# Fitting a nanobody to a CysQ family nucleotidase

A protein surface that mixes charged and nonpolar groups poses a chemical problem: a binder must cover the nonpolar patches while replacing the hydrogen bonds that polar groups lose on leaving water. Here that surface belongs to a CysQ family 3'(2'),5'-bisphosphate nucleotidase from Caulobacteraceae, possibly one domain of the protein. All structures and binding outcomes below come from computation rather than measurement.

Target sequence: PIRVRERPADAVALVSHSISDEDALRLAARNGCTQWQGMDSSLKFCLIAEGRFDAYPRTGPTSEWDTAAGQAVLEAAGGRVLAEDGRPLAYGKPGFLNGPFSAIGA

Starting nanobody sequence: QVQLQESGGGLVQAGGSLRLSCVASGRSISTNVMVWFRQAPGKERKFVAAILRSVTEYAESVKGRFTISRDNAKNTVHLQMNSLKPEDTAVYYCHSFDRYTKTSYWGKGTQVTVSS

This is the structural model for those sequences.
Amino acid sequence: PIRVRERPADAVALVSHSISDEDALRLAARNGCTQWQGMDSSLKFCLIAEGRFDAYPRTGPTSEWDTAAGQAVLEAAGGRVLAEDGRPLAYGKPGFLNGPFSAIGA
Amino acid sequence: QVQLQESGGGLVQAGGSLRLSCVASGRSISTNVMVWFRQAPGKERKFVAAILRSVTEYAESVKGRFTISRDNAKNTVHLQMNSLKPEDTAVYYCHSFDRYTKTSYWGKGTQVTVSS
């Protein structure tokens, strides 16, 4: 079984490799992270679930099928996936489109 | 390598102001991400404000009341806190992230207490 890690003092957010410094700063800070790392891999949910990283904020569009399996894995490992309003990311939405979200370990 | 020392905390009445300073020694912080965090008793540490070069970002709960700034000649970052509320009571920590070395540094914190 995999599990999210206890959040370290120097928590790390996973962000796009192409992200601007301004956007990376905003996303990391909003998620209580002191660092960020560029990552374009589809494995971001799993890396948080395994306790390797602490947050994955996403501002760009995704489809529900892009996030459903990763969300299930992360939630089973003790994490959460939250929409911009702070509520859990929901499924069955019109067009099956997600707005911005944050995938969070502990 | 980098030592951070916060100062300027204390006891203040609600509605008052304080100015926190974070002085760095050892290395220049001019290219580092500088962040203020705070931690209230029994709560998780929370982001307050950040600055990278001239770009700033604030937690929603402090926008319009707090201003982060840097003085690179003095290797110092400030947090001007106005219109203080009891919920701003916390230990405030200065943090520096060196993007080249991927190294983080924390200060020891300064207590801010806002009484009603």
């Amino acid at each position: 079984p995999i599990r999210v890690r206890e959040r370290p003092a120097d928590a790390v957010a996973l962000v796009s490799h192409s992200i601007s410094d301004e956007d990376a700063l905003r996303l990391a800070a909003r998620n209580g992270c002191t660092q960020w790392q560029g990552m374009d891999s589809s494995l971001k949910f799993c890396l948080i679930a395994e306790g390797r990283f602490d947050a994955y904020p996403r501002t760009g569009p995704t489809s529900e099928w892009d996030t459903a399996a990763g969300q299930a894995v992360l939630e089973a490992a003790g994490g959460r996936v939250l929409a911009e309003d702070g509520r859990p990311l929901a499924y069955g939405k019109p067009g099956f489109l997600n707005g911005p979200f944050s995938a969070i370990g502990a | 390598q980098v030592q951070l020392q916060e100062s300027g905390g204390g006891l203040v009445q609600a509605g008052g102001s304080l100015r926190l300073s974070c002085v760095a020694s050892g290395r220049s912080i001019s290219t580092n991400v500088m962040v203020w965090f705070r931690q209230a008793p029994g709560k998780e540490r929370k982001f307050v404000a950040a600055i990278l070069r001239s770009v700033t970002e604030y937690a929603e709960s402090v926008k319009g009341r707090f201003t982060i700034s840097r003085d690179n000649a003095k290797n110092t970052v400030h947090l001007q806190m106005n219109s203080l509320k009891p919920e701003d009571t916390a230990v405030y920590y200065c943090h520096s992230f060196d993007r080249y070395t991927k190294t983080s540094y924390w200060g020891k914190g300064t207590q801010v207490t806002v009484s009603s």

Numbering runs sequentially along each chain, without an antibody numbering scheme. The target site includes a helix bearing D21, E22, L25, R26 and A29, a strand bearing Q35, W36 and Q37, and loop residues such as A9, D10 and T34. Every mutation is in the binder, and each variant is compared with its parent, the best design so far.

## The binding loops across the helix and strand

The first variant combines E to F at position 57 with F to S at position 97. In CDR2, E57 lies against target R26 and forms a salt bridge with target R30; in CDR3, F97 rests on target Q35. Checked in silico, the pair looks like a wash. F57 spreads over target R26, A29 and R30, S97 only grazes the target, and binder K102 gains hydrogen bonds to target Q35 and W36. Gains may offset losses, and the parent stays.

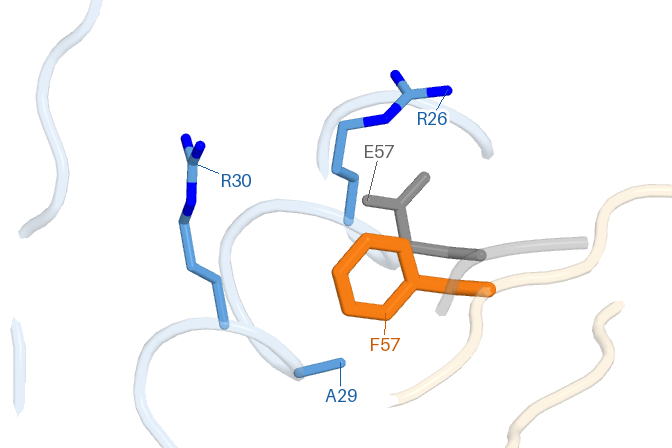
E to F at position 57 beside target R26, A29 and R30, with the old side chain gray, the new one orange and target residues blue. In every panel, a dashed line is a polar contact in that particular model; the text goes by what most predictions agree on, which may be fewer bonds.

Next come V to I at position 33 and S to K at position 104. V33, in CDR1, touches target W36, while S104, in CDR3, hydrogen bonds to target D10 and Q35. This variant is predicted to be indistinguishable from the parent. I33 still meets target W36 and K104 forms a salt bridge with target D10, but the pose shifts and other contacts are exchanged, apparently for no net gain.

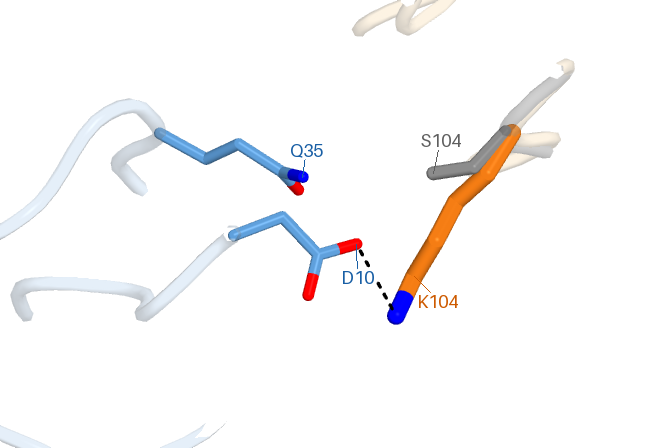
S to K at position 104 near target D10 and Q35, with the old binder laid onto the new pose.

R to D at position 99 replaces a CDR3 side chain that pairs with target D21 and leans on target W36. Modeling suggests that the binder loses a great deal of affinity, and the variant is dropped. No reliable pose emerges, so new contacts cannot be read. Aspartate probably sets negative charge against target D21 while also being too short to cover the tryptophan.

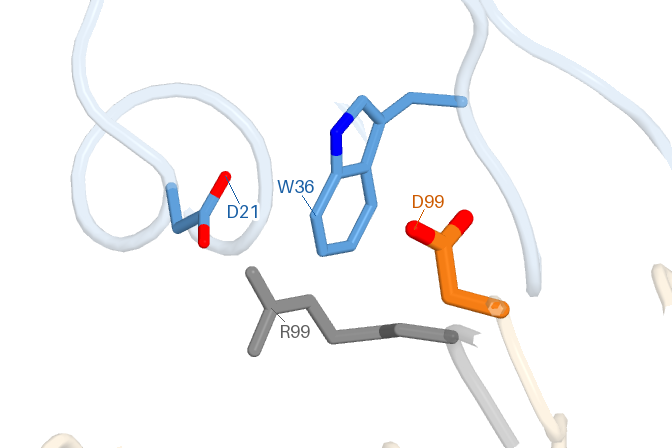
R to D at position 99, with target D21 and W36.

F to N at position 97 exchanges the ring resting on target Q35 for a small amide. The predicted association is on par with the parent's. N97 keeps that contact, although binder S104 loses its hydrogen bond to the same glutamine. The phenyl ring seems to offer little that asparagine cannot.

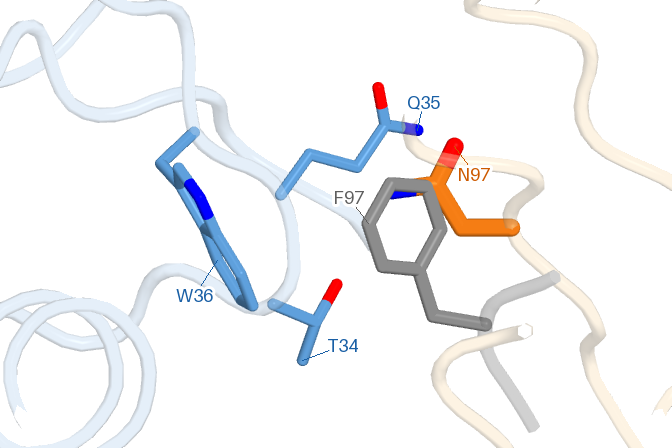
F to N at position 97, with target T34, Q35 and W36.

F to S at position 97 now appears alone, again removing the ring from target Q35. In silico, the change looks neutral. Serine only brushes target T34 and Q35, and binder S104 loses its bond to the glutamine. The hydrogen bonds from binder K102 to the strand return and may compensate. The starting design remains the parent.

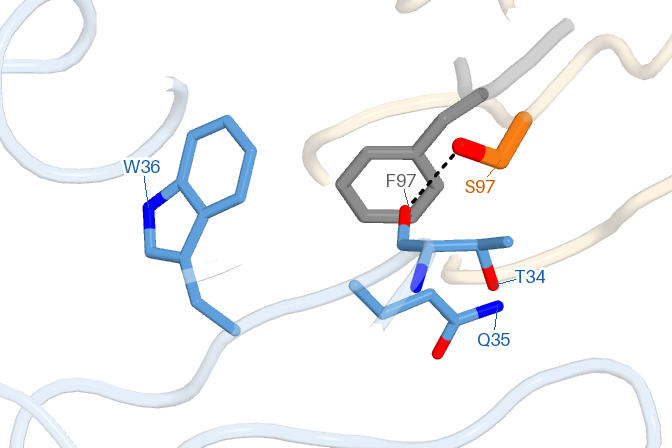
F to S at position 97, with target T34, Q35 and W36.

## CDR2 at the acidic end of the helix

V to T at position 55 puts a hydroxyl in place of a methyl on a side chain touching target E22. This variant is predicted to bind more tightly and becomes the parent. T55 touches target E22 and R26, and binder V35, F37 and F47 gain contacts with the target's loops, while binder E57 loses its salt bridge and H95 its hydrogen bond. Threonine may suit the polar surroundings, but these scattered changes give no clear explanation.

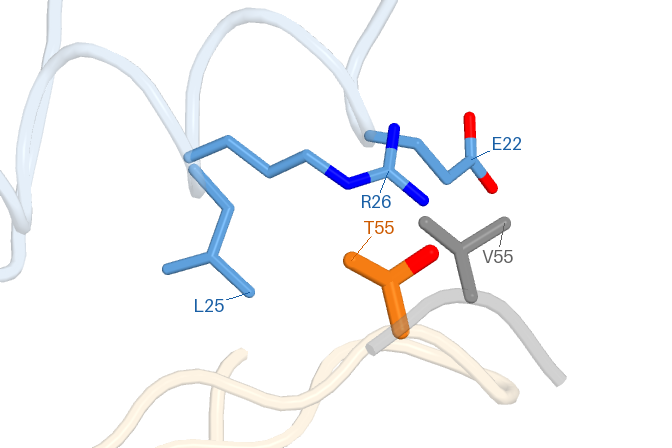
V to T at position 55, with target E22, L25 and R26.

R to H at position 53 removes an arginine that now forms salt bridges with both target D21 and E22. Modeling suggests that the binder retains its affinity, and the parent stays. H53 makes only glancing contact with target E22. The bridges may be worth little because water competes well for exposed charges.

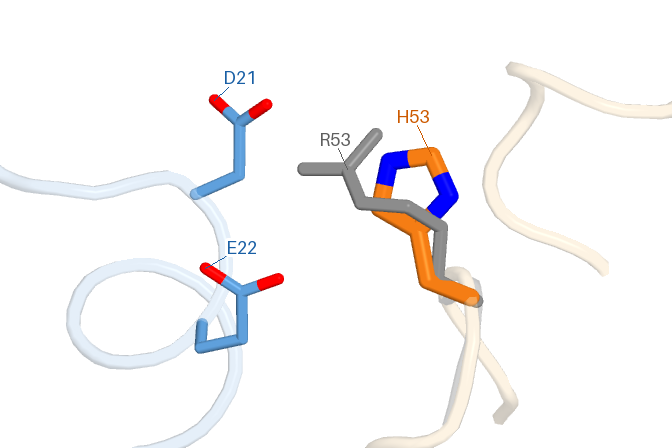
R to H at position 53, with target D21 and E22.

## CDR3 along the strand and helix

F to W at position 97 enlarges the ring lying on target Q35. In the prediction, association is strongly favored over the parent's, and the mutation is carried forward. W97 hydrogen bonds to target Q35 and lies against both it and target W36. The indole supplies a broad face and an NH donor together, which probably explains why it helps where phenylalanine, asparagine and serine are interchangeable.

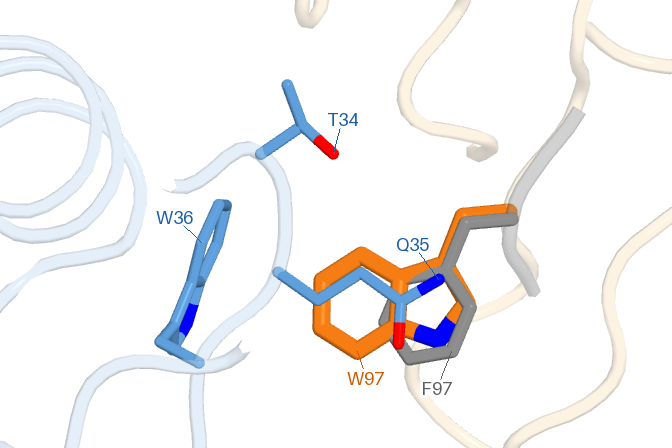
F to W at position 97, with target T34, Q35 and W36.

Y to D at position 100 alters a residue that only skims target D21. Checked computationally, it looks like an even trade and is not kept. D100 has no lasting contact with the target. Aspartate is probably tolerated here, unlike at position 99, because it can stay clear of the acidic patch.

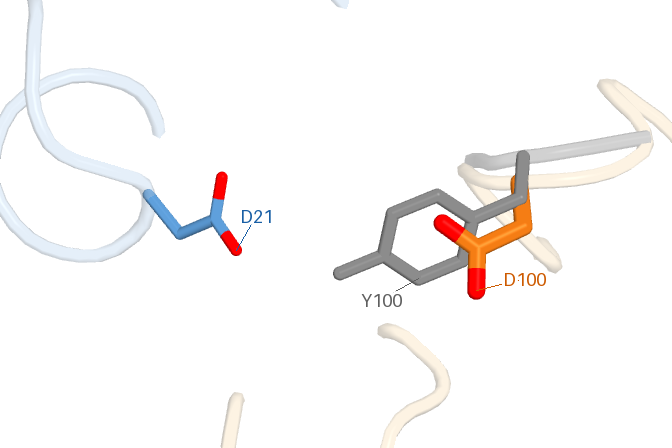
Y to D at position 100, with target D21.

## The helix face and neighboring surface

A to P at position 50 comes with E to I at position 57. A50 scarcely reaches target L25, while E57 lies along target L25, R26 and A29. The pair is predicted to tighten binding and gives the new parent. P50 sits against target L25, and I57 keeps the glutamate's neighbors. Binder H95 regains its hydrogen bond to target D10, while L52 loses touch with target W36. Nonpolar side chains plausibly suit this helix face, although neither mutation can be credited alone.

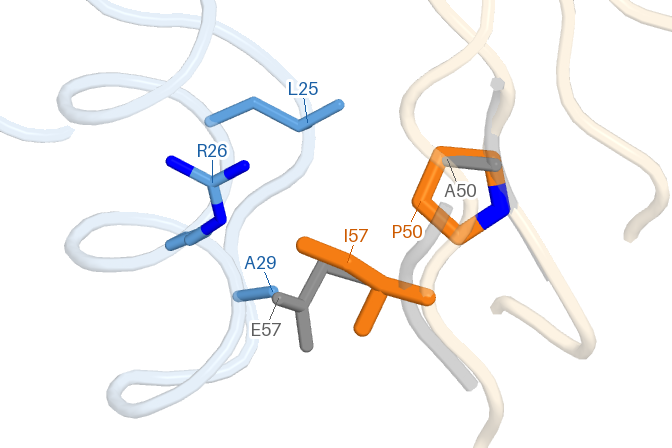
E to I at position 57 and A to P at position 50, with target L25, R26 and A29.

T to I at position 55 makes the side chain beside target E22 larger and nonpolar. Modeling suggests unchanged affinity, so threonine stays. I55 also reaches target L25, but binder R53 loses its bridge to target E22, and the changes may cancel.

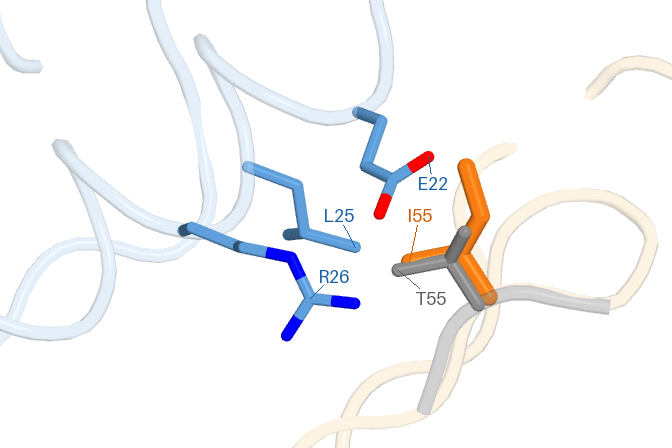
T to I at position 55, with target E22, L25 and R26.

Y to H at position 100 revisits the tyrosine at the fringe of target D21. Association is computed to match the parent's. Histidine makes no persistent contact, again suggesting that this position lies outside the working interface.

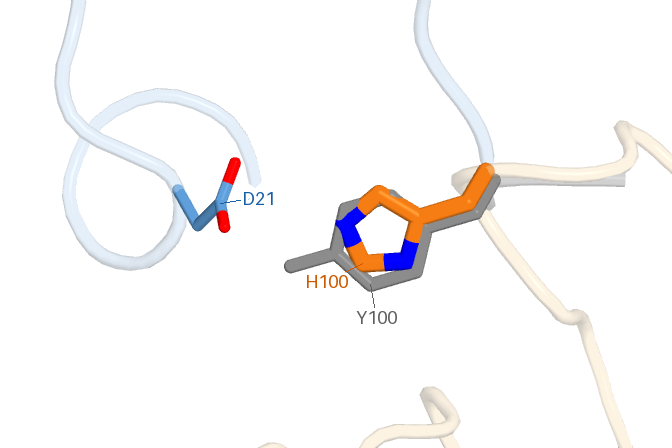
Y to H at position 100, with target D21.

V to R at position 35 is paired with R to L at position 53. Binder V35 touches target T34, and R53 bridges target D21 and E22. In silico, this looks like a severe downgrade, and both are discarded. R35 hydrogen bonds to the backbone of target T34, L53 loses contact, and binder F37 parts from target A9 and D10. Since position 53 tolerates histidine, a bulky charge crowding position 35 is the likelier cause, though no variant isolates it.

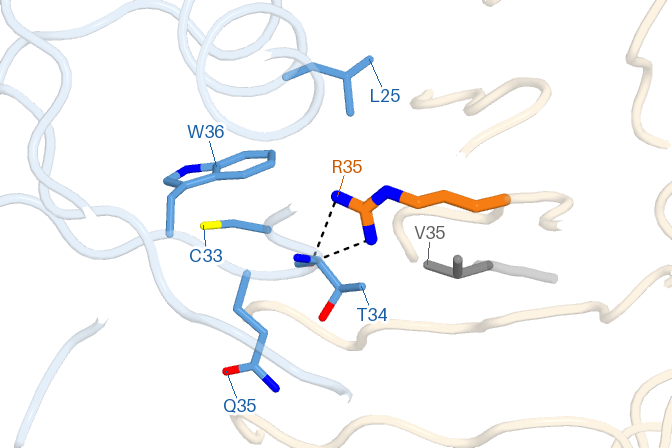
V to R at position 35, with target L25, C33, T34, Q35 and W36.

## The margins of CDR2 and CDR3

T to V at position 55 restores the original residue beside target E22. Predicted binding is indistinguishable from the parent's, which is retained. V55 touches target E22 and R26, and binder L52 regains target W36. Threonine's earlier advantage thus seems to depend on the surrounding design.

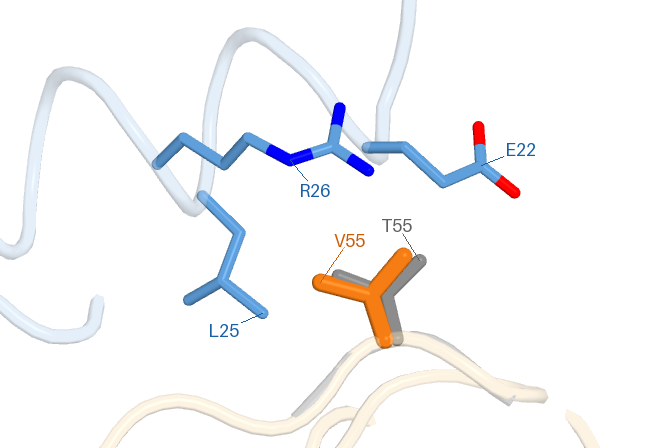
T to V at position 55, with target E22, L25 and R26.

T to K at position 55 offers a positive charge where threonine touches target E22. The modeled affinity holds steady. K55 lies against the glutamate without forming a salt bridge, so proximity to an opposite charge apparently earns nothing here.

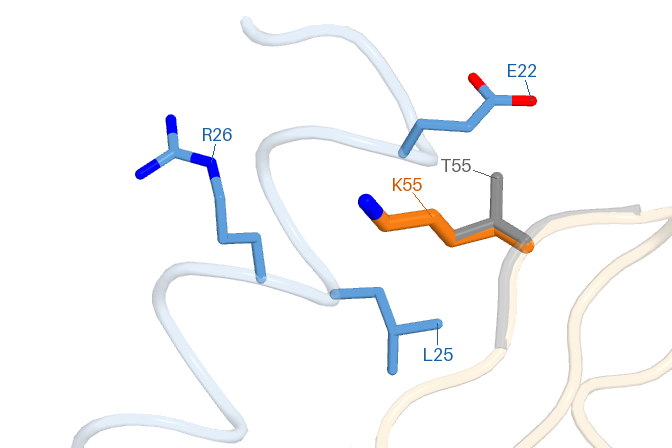
T to K at position 55, with target E22, L25 and R26.

K to N at position 102 shortens a CDR3 side chain that grazes target Q37. The predicted association is level with the parent's. N102 brushes target Q35 instead, and both contacts are probably too slight to matter.

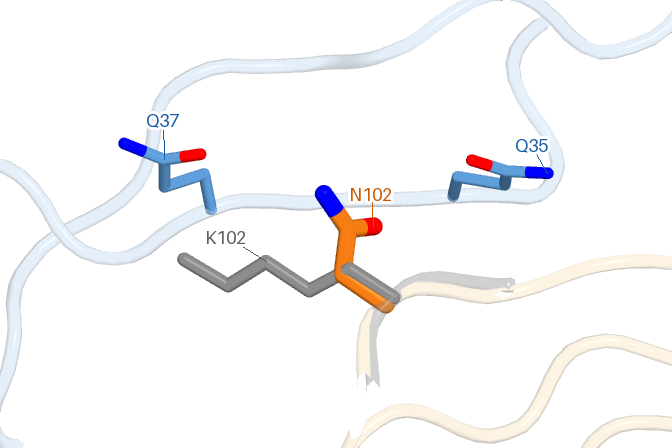
K to N at position 102, with target Q35 and Q37.

R to M at position 53 keeps a long side chain but removes the charge that pairs with target D21 and E22. Checked in silico, it looks like another wash. M53 hardly meets target E22, reinforcing the inference that these bridges are dispensable.

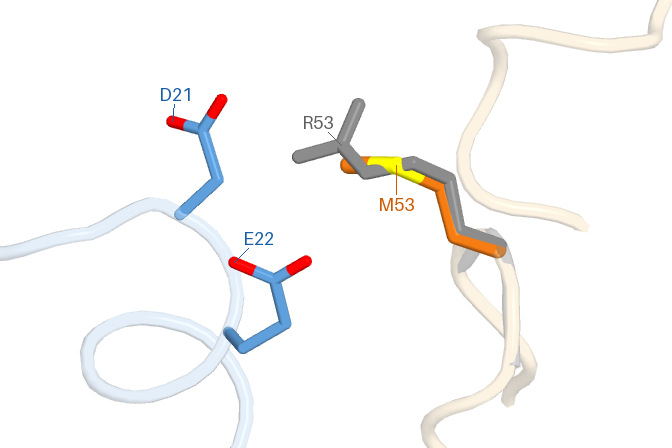
R to M at position 53, with target D21 and E22.

R to E at position 53 reverses the charge facing target D21 and E22, while K to L at position 102 alters the light contact with target Q37. The pair is predicted to bind about as well as the parent, which stays. E53 sits near the like charge of target E22, and L102 still skims target Q37. Water may screen the repulsion.

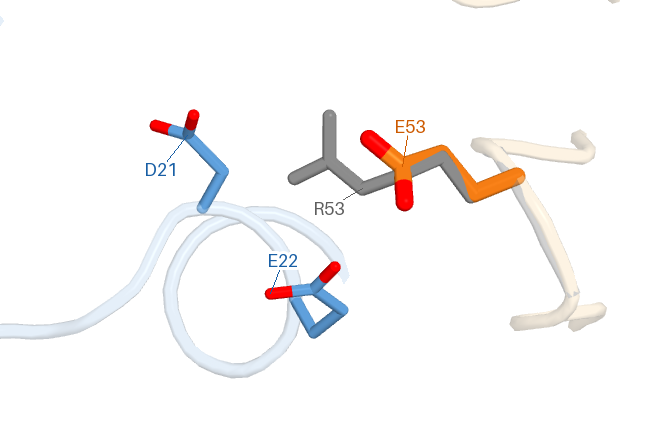
R to E at position 53, with target D21 and E22.

## CDR1 beside the strand

V to G at position 33 deletes the side chain touching target W36. Modeling suggests that the binder loses affinity, so valine stays. G33 makes no stable contact, and binder R99 lies less closely against target D21. Valine, like isoleucine, probably covers the tryptophan and supports nearby side chains in a way that glycine cannot.

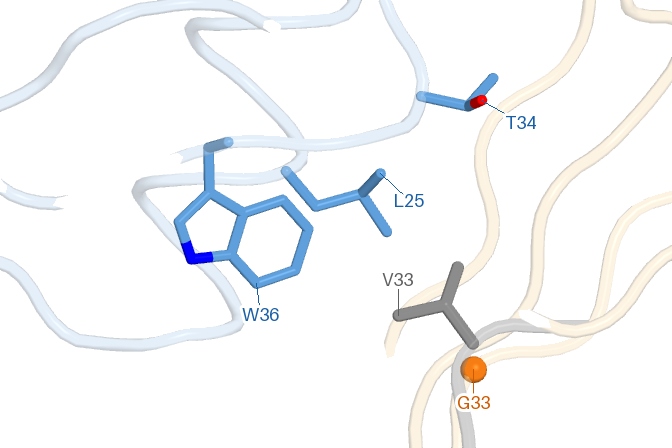
V to G at position 33, with target L25, T34 and W36.

## What the target asks of a binder

The best design carries A to P at position 50, V to T at position 55, E to I at position 57 and F to W at position 97. It has a confidently modeled interface and is predicted to bind far better than the start.

Final nanobody sequence: QVQLQESGGGLVQAGGSLRLSCVASGRSISTNVMVWFRQAPGKERKFVAPILRSTTIYAESVKGRFTISRDNAKNTVHLQMNSLKPEDTAVYYCHSWDRYTKTSYWGKGTQVTVSS

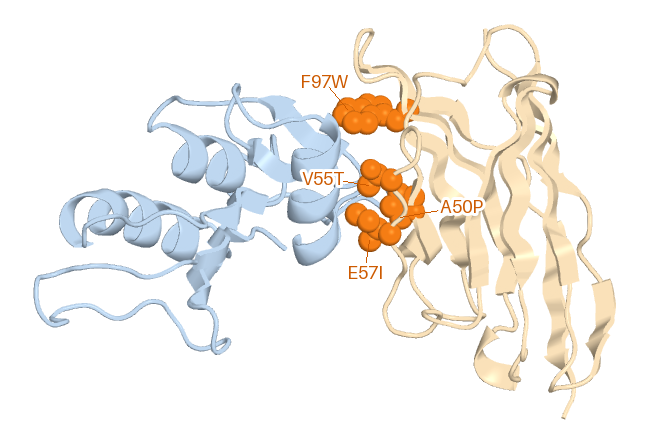
The whole final complex, with the target pale blue, the binder pale orange and side chains that differ from the start as orange spheres.

The predictions favor an interface centered on target Q35, W36 and D21. On the binder, they favor tryptophan at position 97 for coverage and hydrogen bonding, arginine at 99 to span target D21 and W36, and valine or isoleucine at 33. Proline at 50 and isoleucine at 57 are favored as a pair against the helix around target L25. Binder F37, F47, H95 and W106 also meet the target, but are not varied.

Binder positions 53, 55, 100 and 102 accept varied chemistry, and salt bridges at 53 bring no evident predicted benefit. The changes to avoid are aspartate at 99, glycine at 33 and, less certainly, a large charged residue in place of the compact valine at 35.